# Side-chain replacements in a minibinder for a BamE domain-containing protein

The target was an outer membrane protein assembly factor BamE domain-containing protein from Pseudomonadota.

Target sequence: MKLFGMTLLLAGLLGACTPSAGVLEPGKSALPQVLAQMGQPSMVWAGENGALLMEFAHTPPGHENFMARIGADGVLISLQQVLTEENAALIKEGMSRDQVRQTLGRPARVDAATSGRSGEQWHWPLDGARPPVWQLDVQFGASGTVMDVHRSRTQPGTRS

Starting minibinder: DEEEEERKGISKEKVEKFEEKSKEFIEIFDDIADEIKDGDKGIKEFLKSIKQIFLALEERYEDSDDEDDVDNAIQIIEILIKRLKRIKKKLKQ

Modelled complex:
């Protein structure tokens, strides 16, 4: 099919979500390949030694949070799905918002501070069920550090 | 007549620093892009990736009232500038 490229061009939005690149390899894949596979990062932080830490939230849509670490040489050091029970267990009182986000990725929901809560509350689904049954809840204080961590049942939408 | 457009929660000093670093990034990026010859496809792809990251930082900066986000953006721009300087040095060799 000599015009196969036209199909790829027309399906660019969907094809970009599933390019033929397939597997990224730590130590080998470069920054352009990471961006082609994962899309636009939802957040970037400075890492140690000139590295970049790149968050890909819900990429492709409806999937997990990925964290890629790119070395100063532009080569992928690691790519991990970070929204896991193992990582949820690492969240402790006193952690900053950036520390929490770098551990679990972008929260699925943020509830603003209220008169009864001096800081935001962040939520992530904890299981692979669709829809999720359990979520992790992280309460921040006025200072922006974690005050409480607990799990709850994911509430199905009640009446809107 | 400067509008009283104050960025909520972001100091004037940090706004000026972000703008200074963004200008520095653009100048060195454009300089390298003008020097790239045909056949430098790998470098062109890497430059495109750096530009994508810079544009994402600009977007987050524009949308944020959090000084920590501005500090993070400045840090990243400084890293990107260093990478561009390394590329520029290699092009002269």
């Amino acid at each position: 099919m000599k015009l196969f490229g036209m199909t790829l061009l027309l399906a660019g939005l969907l094809g970009a979500c599933t390019p033929s690149a397939g597997v990224l390899e730590p130590g080998k894949s470069a920054l352009p390949q990471v961006l082609a596979q994962m899309g636009q990062p939802s957040m970037v932080w400075a890492g140690e030694n000139g590295a970049l830490l790149m968050e890909f939230a819900h990429t492709p849509p409806g999937h997990e949070n990925f964290m890629a670490r790119i070395g100063a040489d532009g080569v992928l050091i690691s790519l991990q799905q970070v929204l896991t029970e193992e990582n949820a267990a690492l969240i402790k009182e006193g952690m900053s918002r950036d520390q929490v986000r770098q551990t679990l990725g972008r929260p699925a929901r943020v509830d603003a501070a209220t008169s009864g809560r001096s800081g935001e509350q962040w939520h992530w689904p904890l299981d692979g069920a669709r829809p999720p049954v359990w979520q992790l809840d992280v309460q921040f204080g006025a200072s922006g550090t974690v005050m409480d961590v607990h799990r709850s049942r994911t509430q199905p939408g009640t009446r809107s | 007549d400067e509008e009283e457009e104050e960025r909520k929660g972001i100091s004037k000093e940090k706004v000026e620093k972000f703008e200074e670093k963004s200008k520095e990034f653009i100048e060195i990026f454009d300089d390298i892009a003008d020097e790239i010859k045909d056949g430098d496809k790998g470098i062109k792809e890497f430059l495109k990736s750096i530009k994508q990251i810079f544009l994402a930082l600009e977007e987050r900066y524009e949308d944020s009232d959090d000084e920590d986000d501005v500090d993070n953006a400045i840090q990243i721009i400084e890293i990107l500038i260093k990478r561009l300087k390394r590329i520029k040095k290699k092009l002269k060799q």

No binder here was made or tested; all structures and binding effects are computed predictions.

## Round 1: S49→W and Q52→F

Built from the starting design, this variant was predicted to bind far more weakly. In the binder's second helix, S49 had rested against target L31 and P32, and Q52 against target L35. The aromatic replacements may have been too bulky, but no reliable pose emerged to show this.

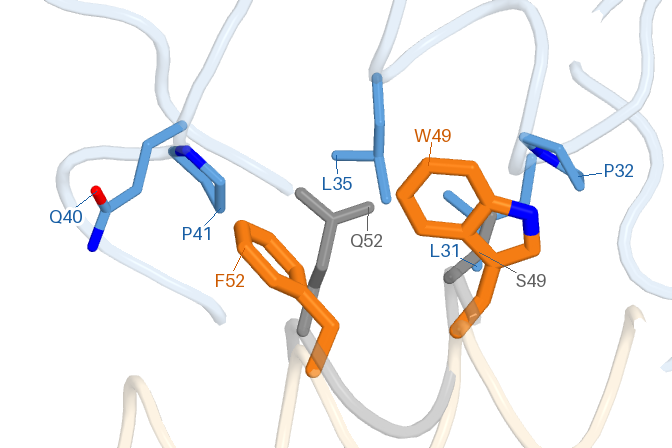
S49→W and Q52→F near target L31, P32 and L35, with old side chains gray, new ones orange and target residues blue. Throughout, dashed lines are the polar contacts of just the one model drawn; the discussion ignores those that don't recur across predictions.

## Round 2: Q75→W and L80→V

The computed effect was a large reduction in binding. In the binder's third helix, Q75 had met target A46, while L80 only grazed target L52. The variant could not be placed with confidence, leaving the cause unresolved.

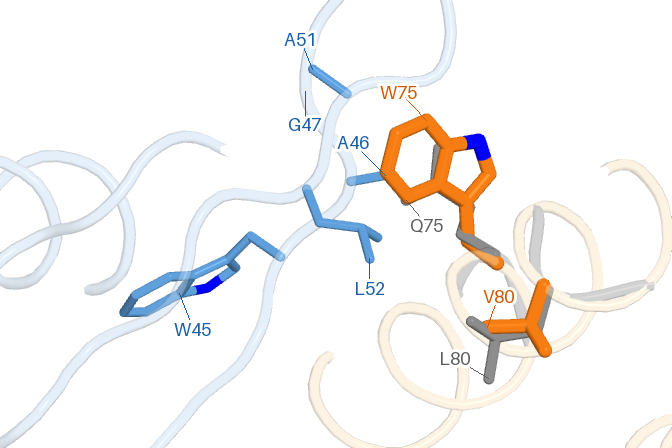
Q75→W and L80→V, overlaid on the earlier pose, near target W45, A46 and L52.

## Round 3: Q75→R and I76→F

In the model, these replacements left the binder much worse at binding. Binder I76 had nestled against target V44, W45, A46 and L52. In a shifted pose, F76 met target P41, M43 and V44, and R75 formed a salt bridge with target D98. Binder E45 and F46 lost target P32, suggesting that the new contacts came at the old fit's expense.

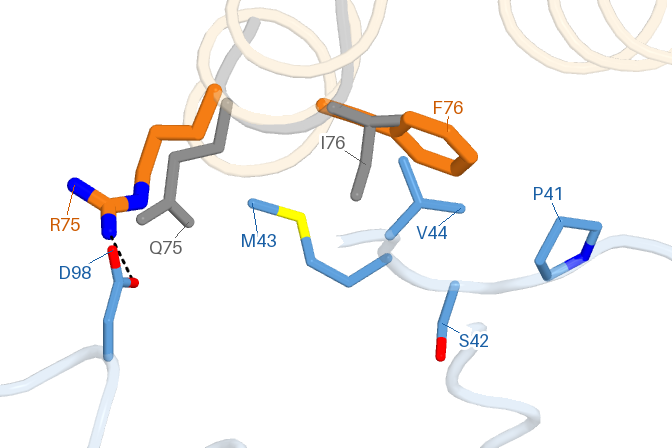
I76→F and Q75→R in the new pose, near target P41, M43, V44 and D98.

## Round 4: E45→D and I53→S

The complex was expected to form far less readily. Both replacements shortened side chains in the second helix, where E45 had touched target P32 and I53 had covered target L31 and M54. Polar serine probably suited that greasy patch poorly, although no dependable pose was obtained.

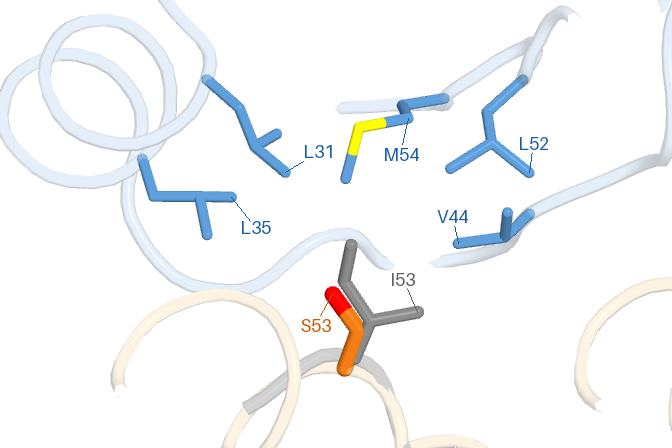
I53→S, overlaid on the earlier pose, near target L31 and M54.

## Round 5: I76→W and I79→M

This variant was the weaker predicted binder, and it docked differently. Binder W76 left target V44–A46 for a patch including L31, L52 and I70, and hydrogen-bonded to the target's G50 backbone. Binder I79 had lain against target A46 and L52, whereas M79 only brushed target A72. Tryptophan may have been too large for the original site.

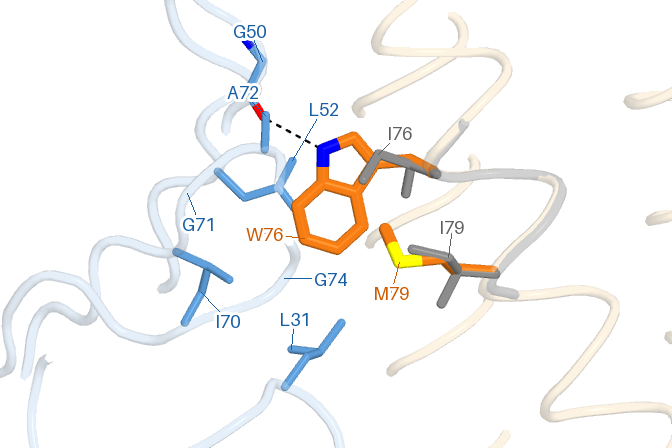
I76→W and I79→M in the new pose, near target L31, G50, L52 and A72.

## Round 6: F46→V and R83→F

The modelled effect was a reduction in binding. Binder F46 had spanned target L31, P32 and G74; valine reached only P32. In the third helix, R83 had hydrogen-bonded to the backbone of target G50 and G71, while F83 lay against target L31, L52 and I70. The pose shifted and binder S49 lost its original partners, so neither replacement could be singled out.

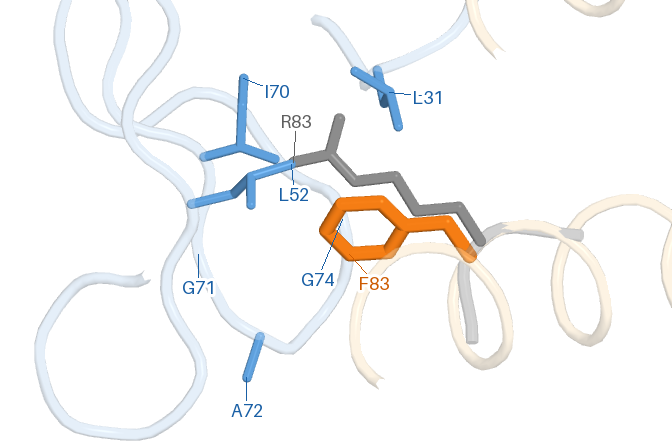
R83→F in the new pose, near target L31, L52 and I70.

## Round 7: I53→V and R83→M

In the model, this pair improved binding, and the variant became the working design. Binder V53 kept target L31 but released M54. Binder M83 gave up arginine's hydrogen bonds while retaining target L52 and A72, nonpolar partners suited to methionine. Binder N72 gained a hydrogen bond to the target's A46 backbone, and binder I79 reached target G50. A closer fit of the third helix may explain the gain.

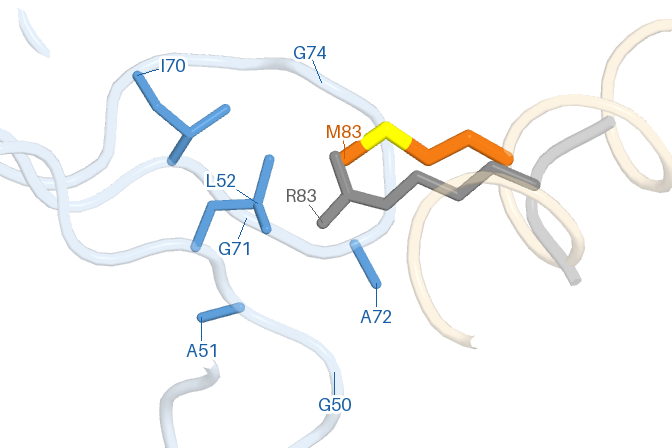
R83→M near target G50, L52, G71 and A72.

## Round 8: F46→L and L47→A

The complex was expected to form about as readily as with the working design. Binder L46 only skimmed the target L31, P32 and G74 patch that phenylalanine had covered, and binder position 47 had no lasting target contact in either form. Binder I76 also lost target A46 and L52. The contacts did not explain why this cost so little.

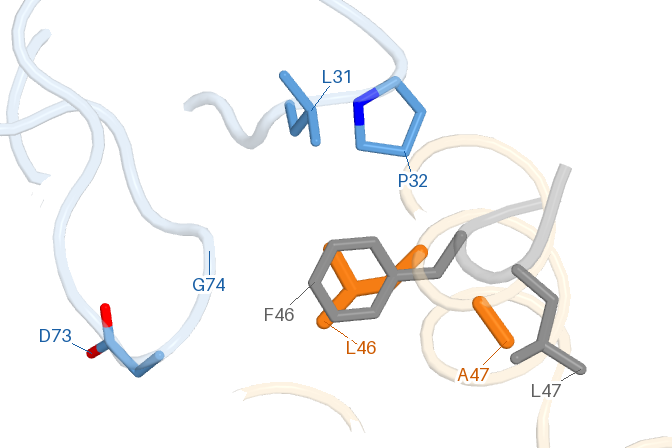
F46→L and L47→A near target L31, P32 and G74.

## Round 9: R60→M and I79→S

This variant was predicted to be neither stronger nor weaker. Binder R60 had touched target M43 near the like-charged target R101; in a shifted pose, neutral M60 met target P41, M43 and V44. Binder S79 lost target A46 but hydrogen-bonded to the target's G50 backbone. Gains and losses may have cancelled.

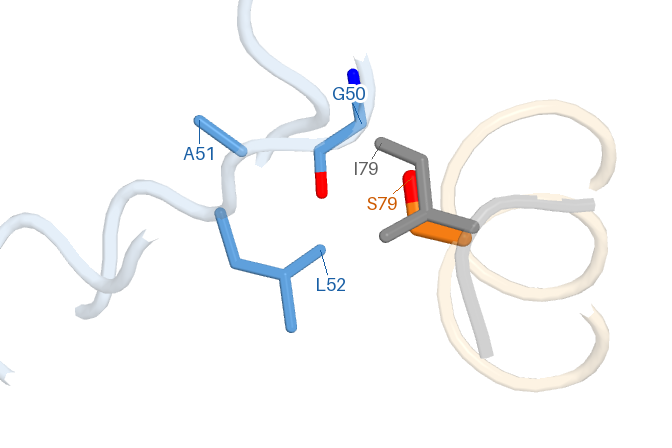
I79→S in the new pose, near target G50 and L52.

## Round 10: Q52→H and V53→T

The computed effect was a steep fall in binding. Binder H52 lost target L35 and only grazed Q40, while T53 loosened the contact with target L31. Threonine resembles valine in shape but carries a hydroxyl, so polarity may have been the problem, as suspected for serine here.

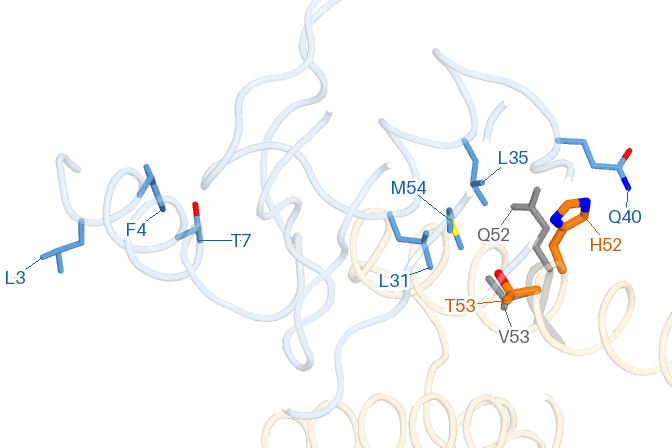
V53→T and Q52→H near target L31, L35, Q40 and M54.

## Round 11: E59→R and R60→K

Modelled binding was left no better or worse, although the pose shifted. Binder E59 had only brushed target Q40, and R59 found no stable partner. Binder K60 kept the contact with target M43, presumably through a hydrocarbon stem like arginine's.

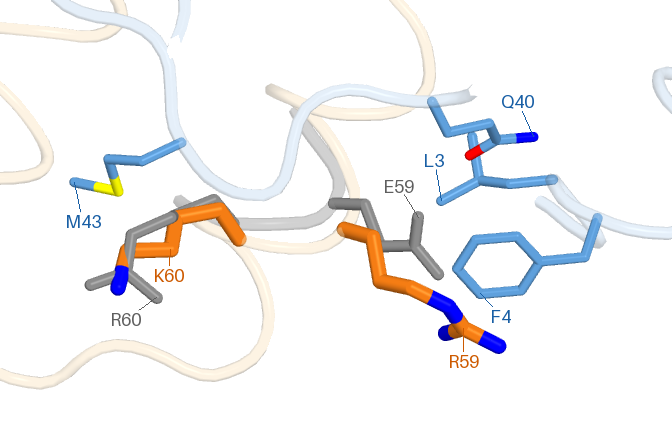
R60→K and E59→R near target Q40 and M43.

## Round 12: S49→I and L55→Y

The complex was expected to form much less readily, and no trustworthy pose emerged. Binder L55 had lacked lasting target contact, whereas S49 sat against target L31 and P32. As in round 1, a larger residue at 49 may have crowded them, though neither round isolated it.

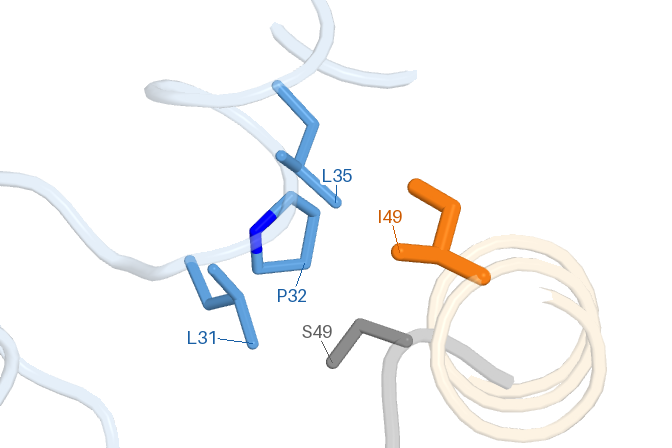
S49→I near target L31, P32 and L35.

## Round 13: Q52→E and E59→F

This variant roughly matched the working design in predicted strength. Binder E52, nearly identical in shape to glutamine, still rested on target L35, while F59 did not engage the target. Shape seemed to matter more than charge at 52.

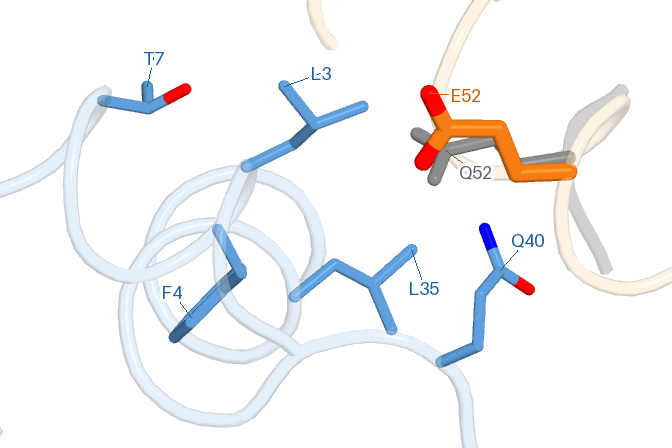
Q52→E near target L35 and Q40.

## Round 14: F46→L and R86→Q

The computed effect was a large loss of binding. Binder L46 held only target P32, and Q86 lost arginine's faint contact with target A72. Binder Q52 and V53 also released target L35 and L31. Since L46 had been tolerated in round 8, R86→Q or the combination was suspect, though so faint a contact hardly explained the loss.

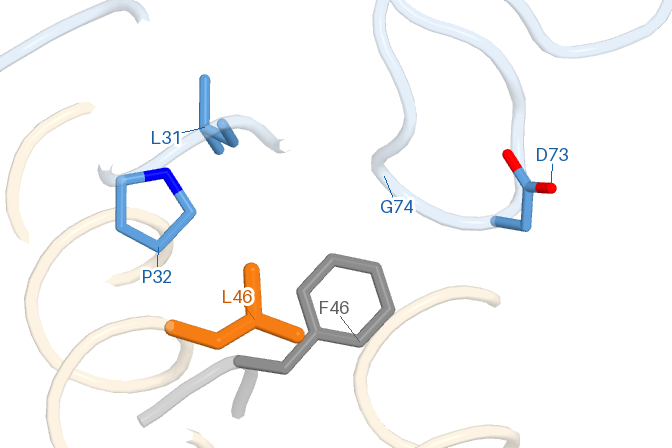
F46→L near target L31, P32 and G74.

## Round 15: F46→L and K48→R

In the model, binding stayed about the same. Binder L46 again held only target P32, and binder V53 again lost target L31, while neither lysine nor arginine at 48 engaged the target. Similar losses had thus accompanied very different outcomes, pointing further toward R86→Q in round 14.

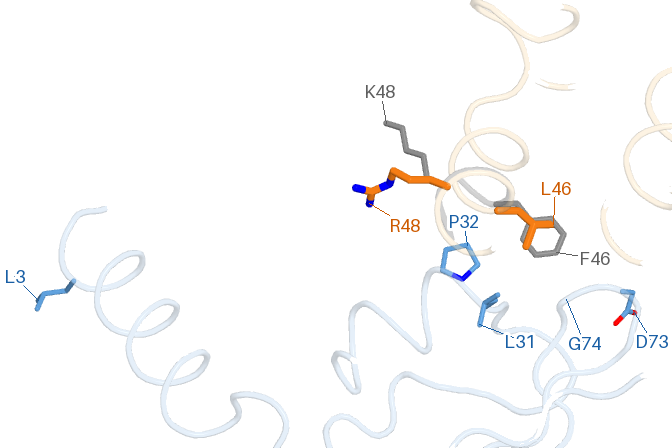
F46→L and K48→R near target L31, P32 and G74.

## Round 16: E59→R and I76→V

The complex was expected to form more readily, and both replacements entered the working design. Binder V76 kept target V44, W45 and A46 but released L52, and binder Q75 lost target A46. R59 had no stable partner and had appeared in a neutral variant, making valine the likelier contributor. Its smaller size may have fitted the target strand better, though it was never tried alone.

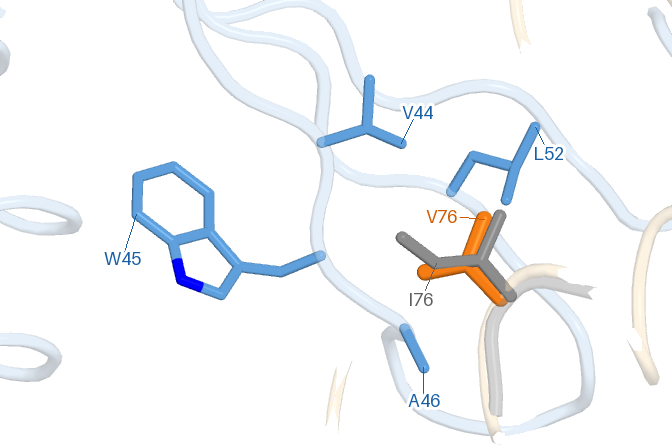
I76→V near target V44, W45, A46 and L52.

## Round 17: D66→Y and M83→T

This variant was predicted to bind about as well as the new working design. In the binder's loop, D66 had formed a salt bridge with target R97. In a shifted pose, Y66 lay against R97 and hydrogen-bonded to target E120, perhaps compensating for T83, which lost target L52 and only skimmed A72.

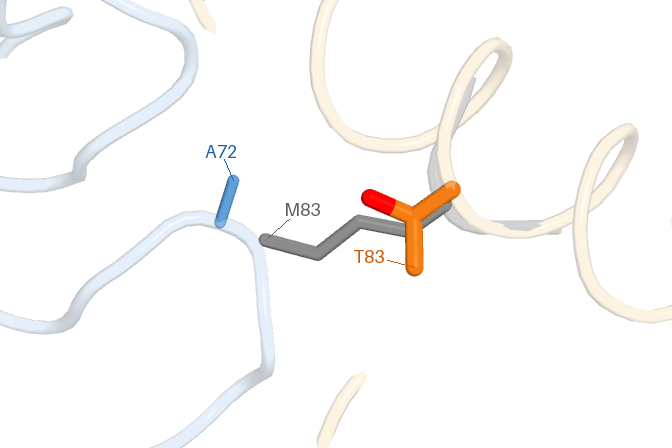
M83→T in the new pose, near target A72.

## Round 18: D66→A and L80→Y

The modelled effect was a sharp reduction in binding. Binder A66, unlike tyrosine, offered nothing in place of the salt bridge. Binder Y80 pressed on target L52, while binder V53 traded target L31 and V44 for L35 and M54. Either the lost bridge or the added bulk could have been responsible.

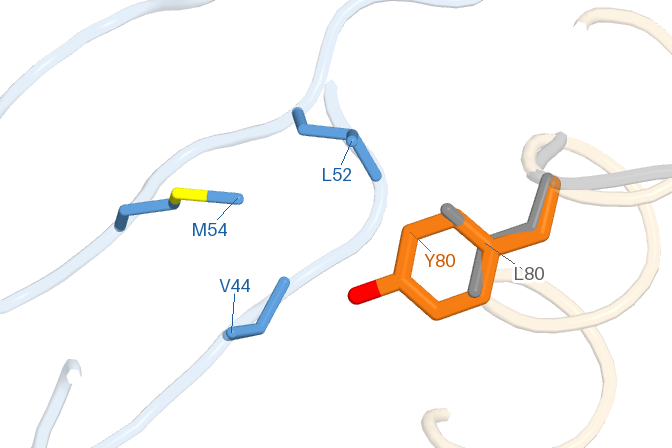
L80→Y near target V44, L52 and M54.

## The final design

The best design came from round 16. Carrying I53→V, E59→R, I76→V and R83→M, it had a confidently modelled interface and was predicted to bind better than the start.

Final sequence: DEEEEERKGISKEKVEKFEEKSKEFIEIFDDIADEIKDGDKGIKEFLKSIKQVFLALERRYEDSDDEDDVDNAIQVIEILIKMLKRIKKKLKQ

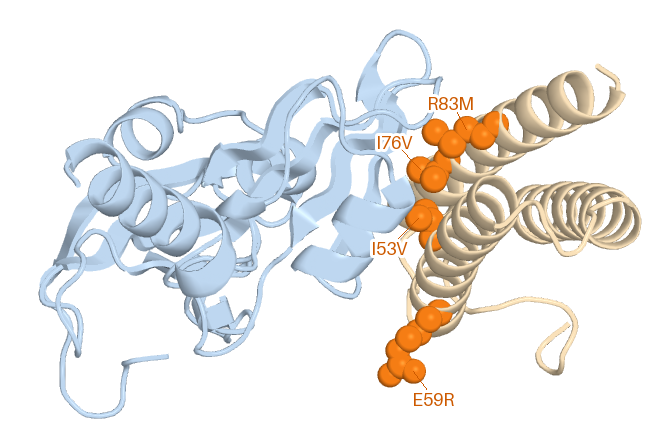
The final complex, with the target pale blue, the binder pale orange and changed side chains as orange spheres.

## What the target wants

The predictions favored compact, largely nonpolar contacts from two binder helices, although paired replacements left individual contributions uncertain. In the second helix, E45, F46, a small S49, Q52 or E52, and V53 covered target L31, P32 and L35. In the third, V76, I79 and M83 lined target V44–A46, L52 and A72, while N72 hydrogen-bonded to the target backbone. Binder position 66 seemed to need a side chain able to engage target R97, and R86 appeared worth keeping. Positions 59 and 60 tolerated varied chemistry.

The predictions disfavored variants with bulkier residues at binder positions 49 or 75, aromatics at 52, 76, 80 or 83, or a hydroxyl at 53. Both modelled gains included trimming an isoleucine to valine, suggesting that this surface rewarded close fit more than added bulk.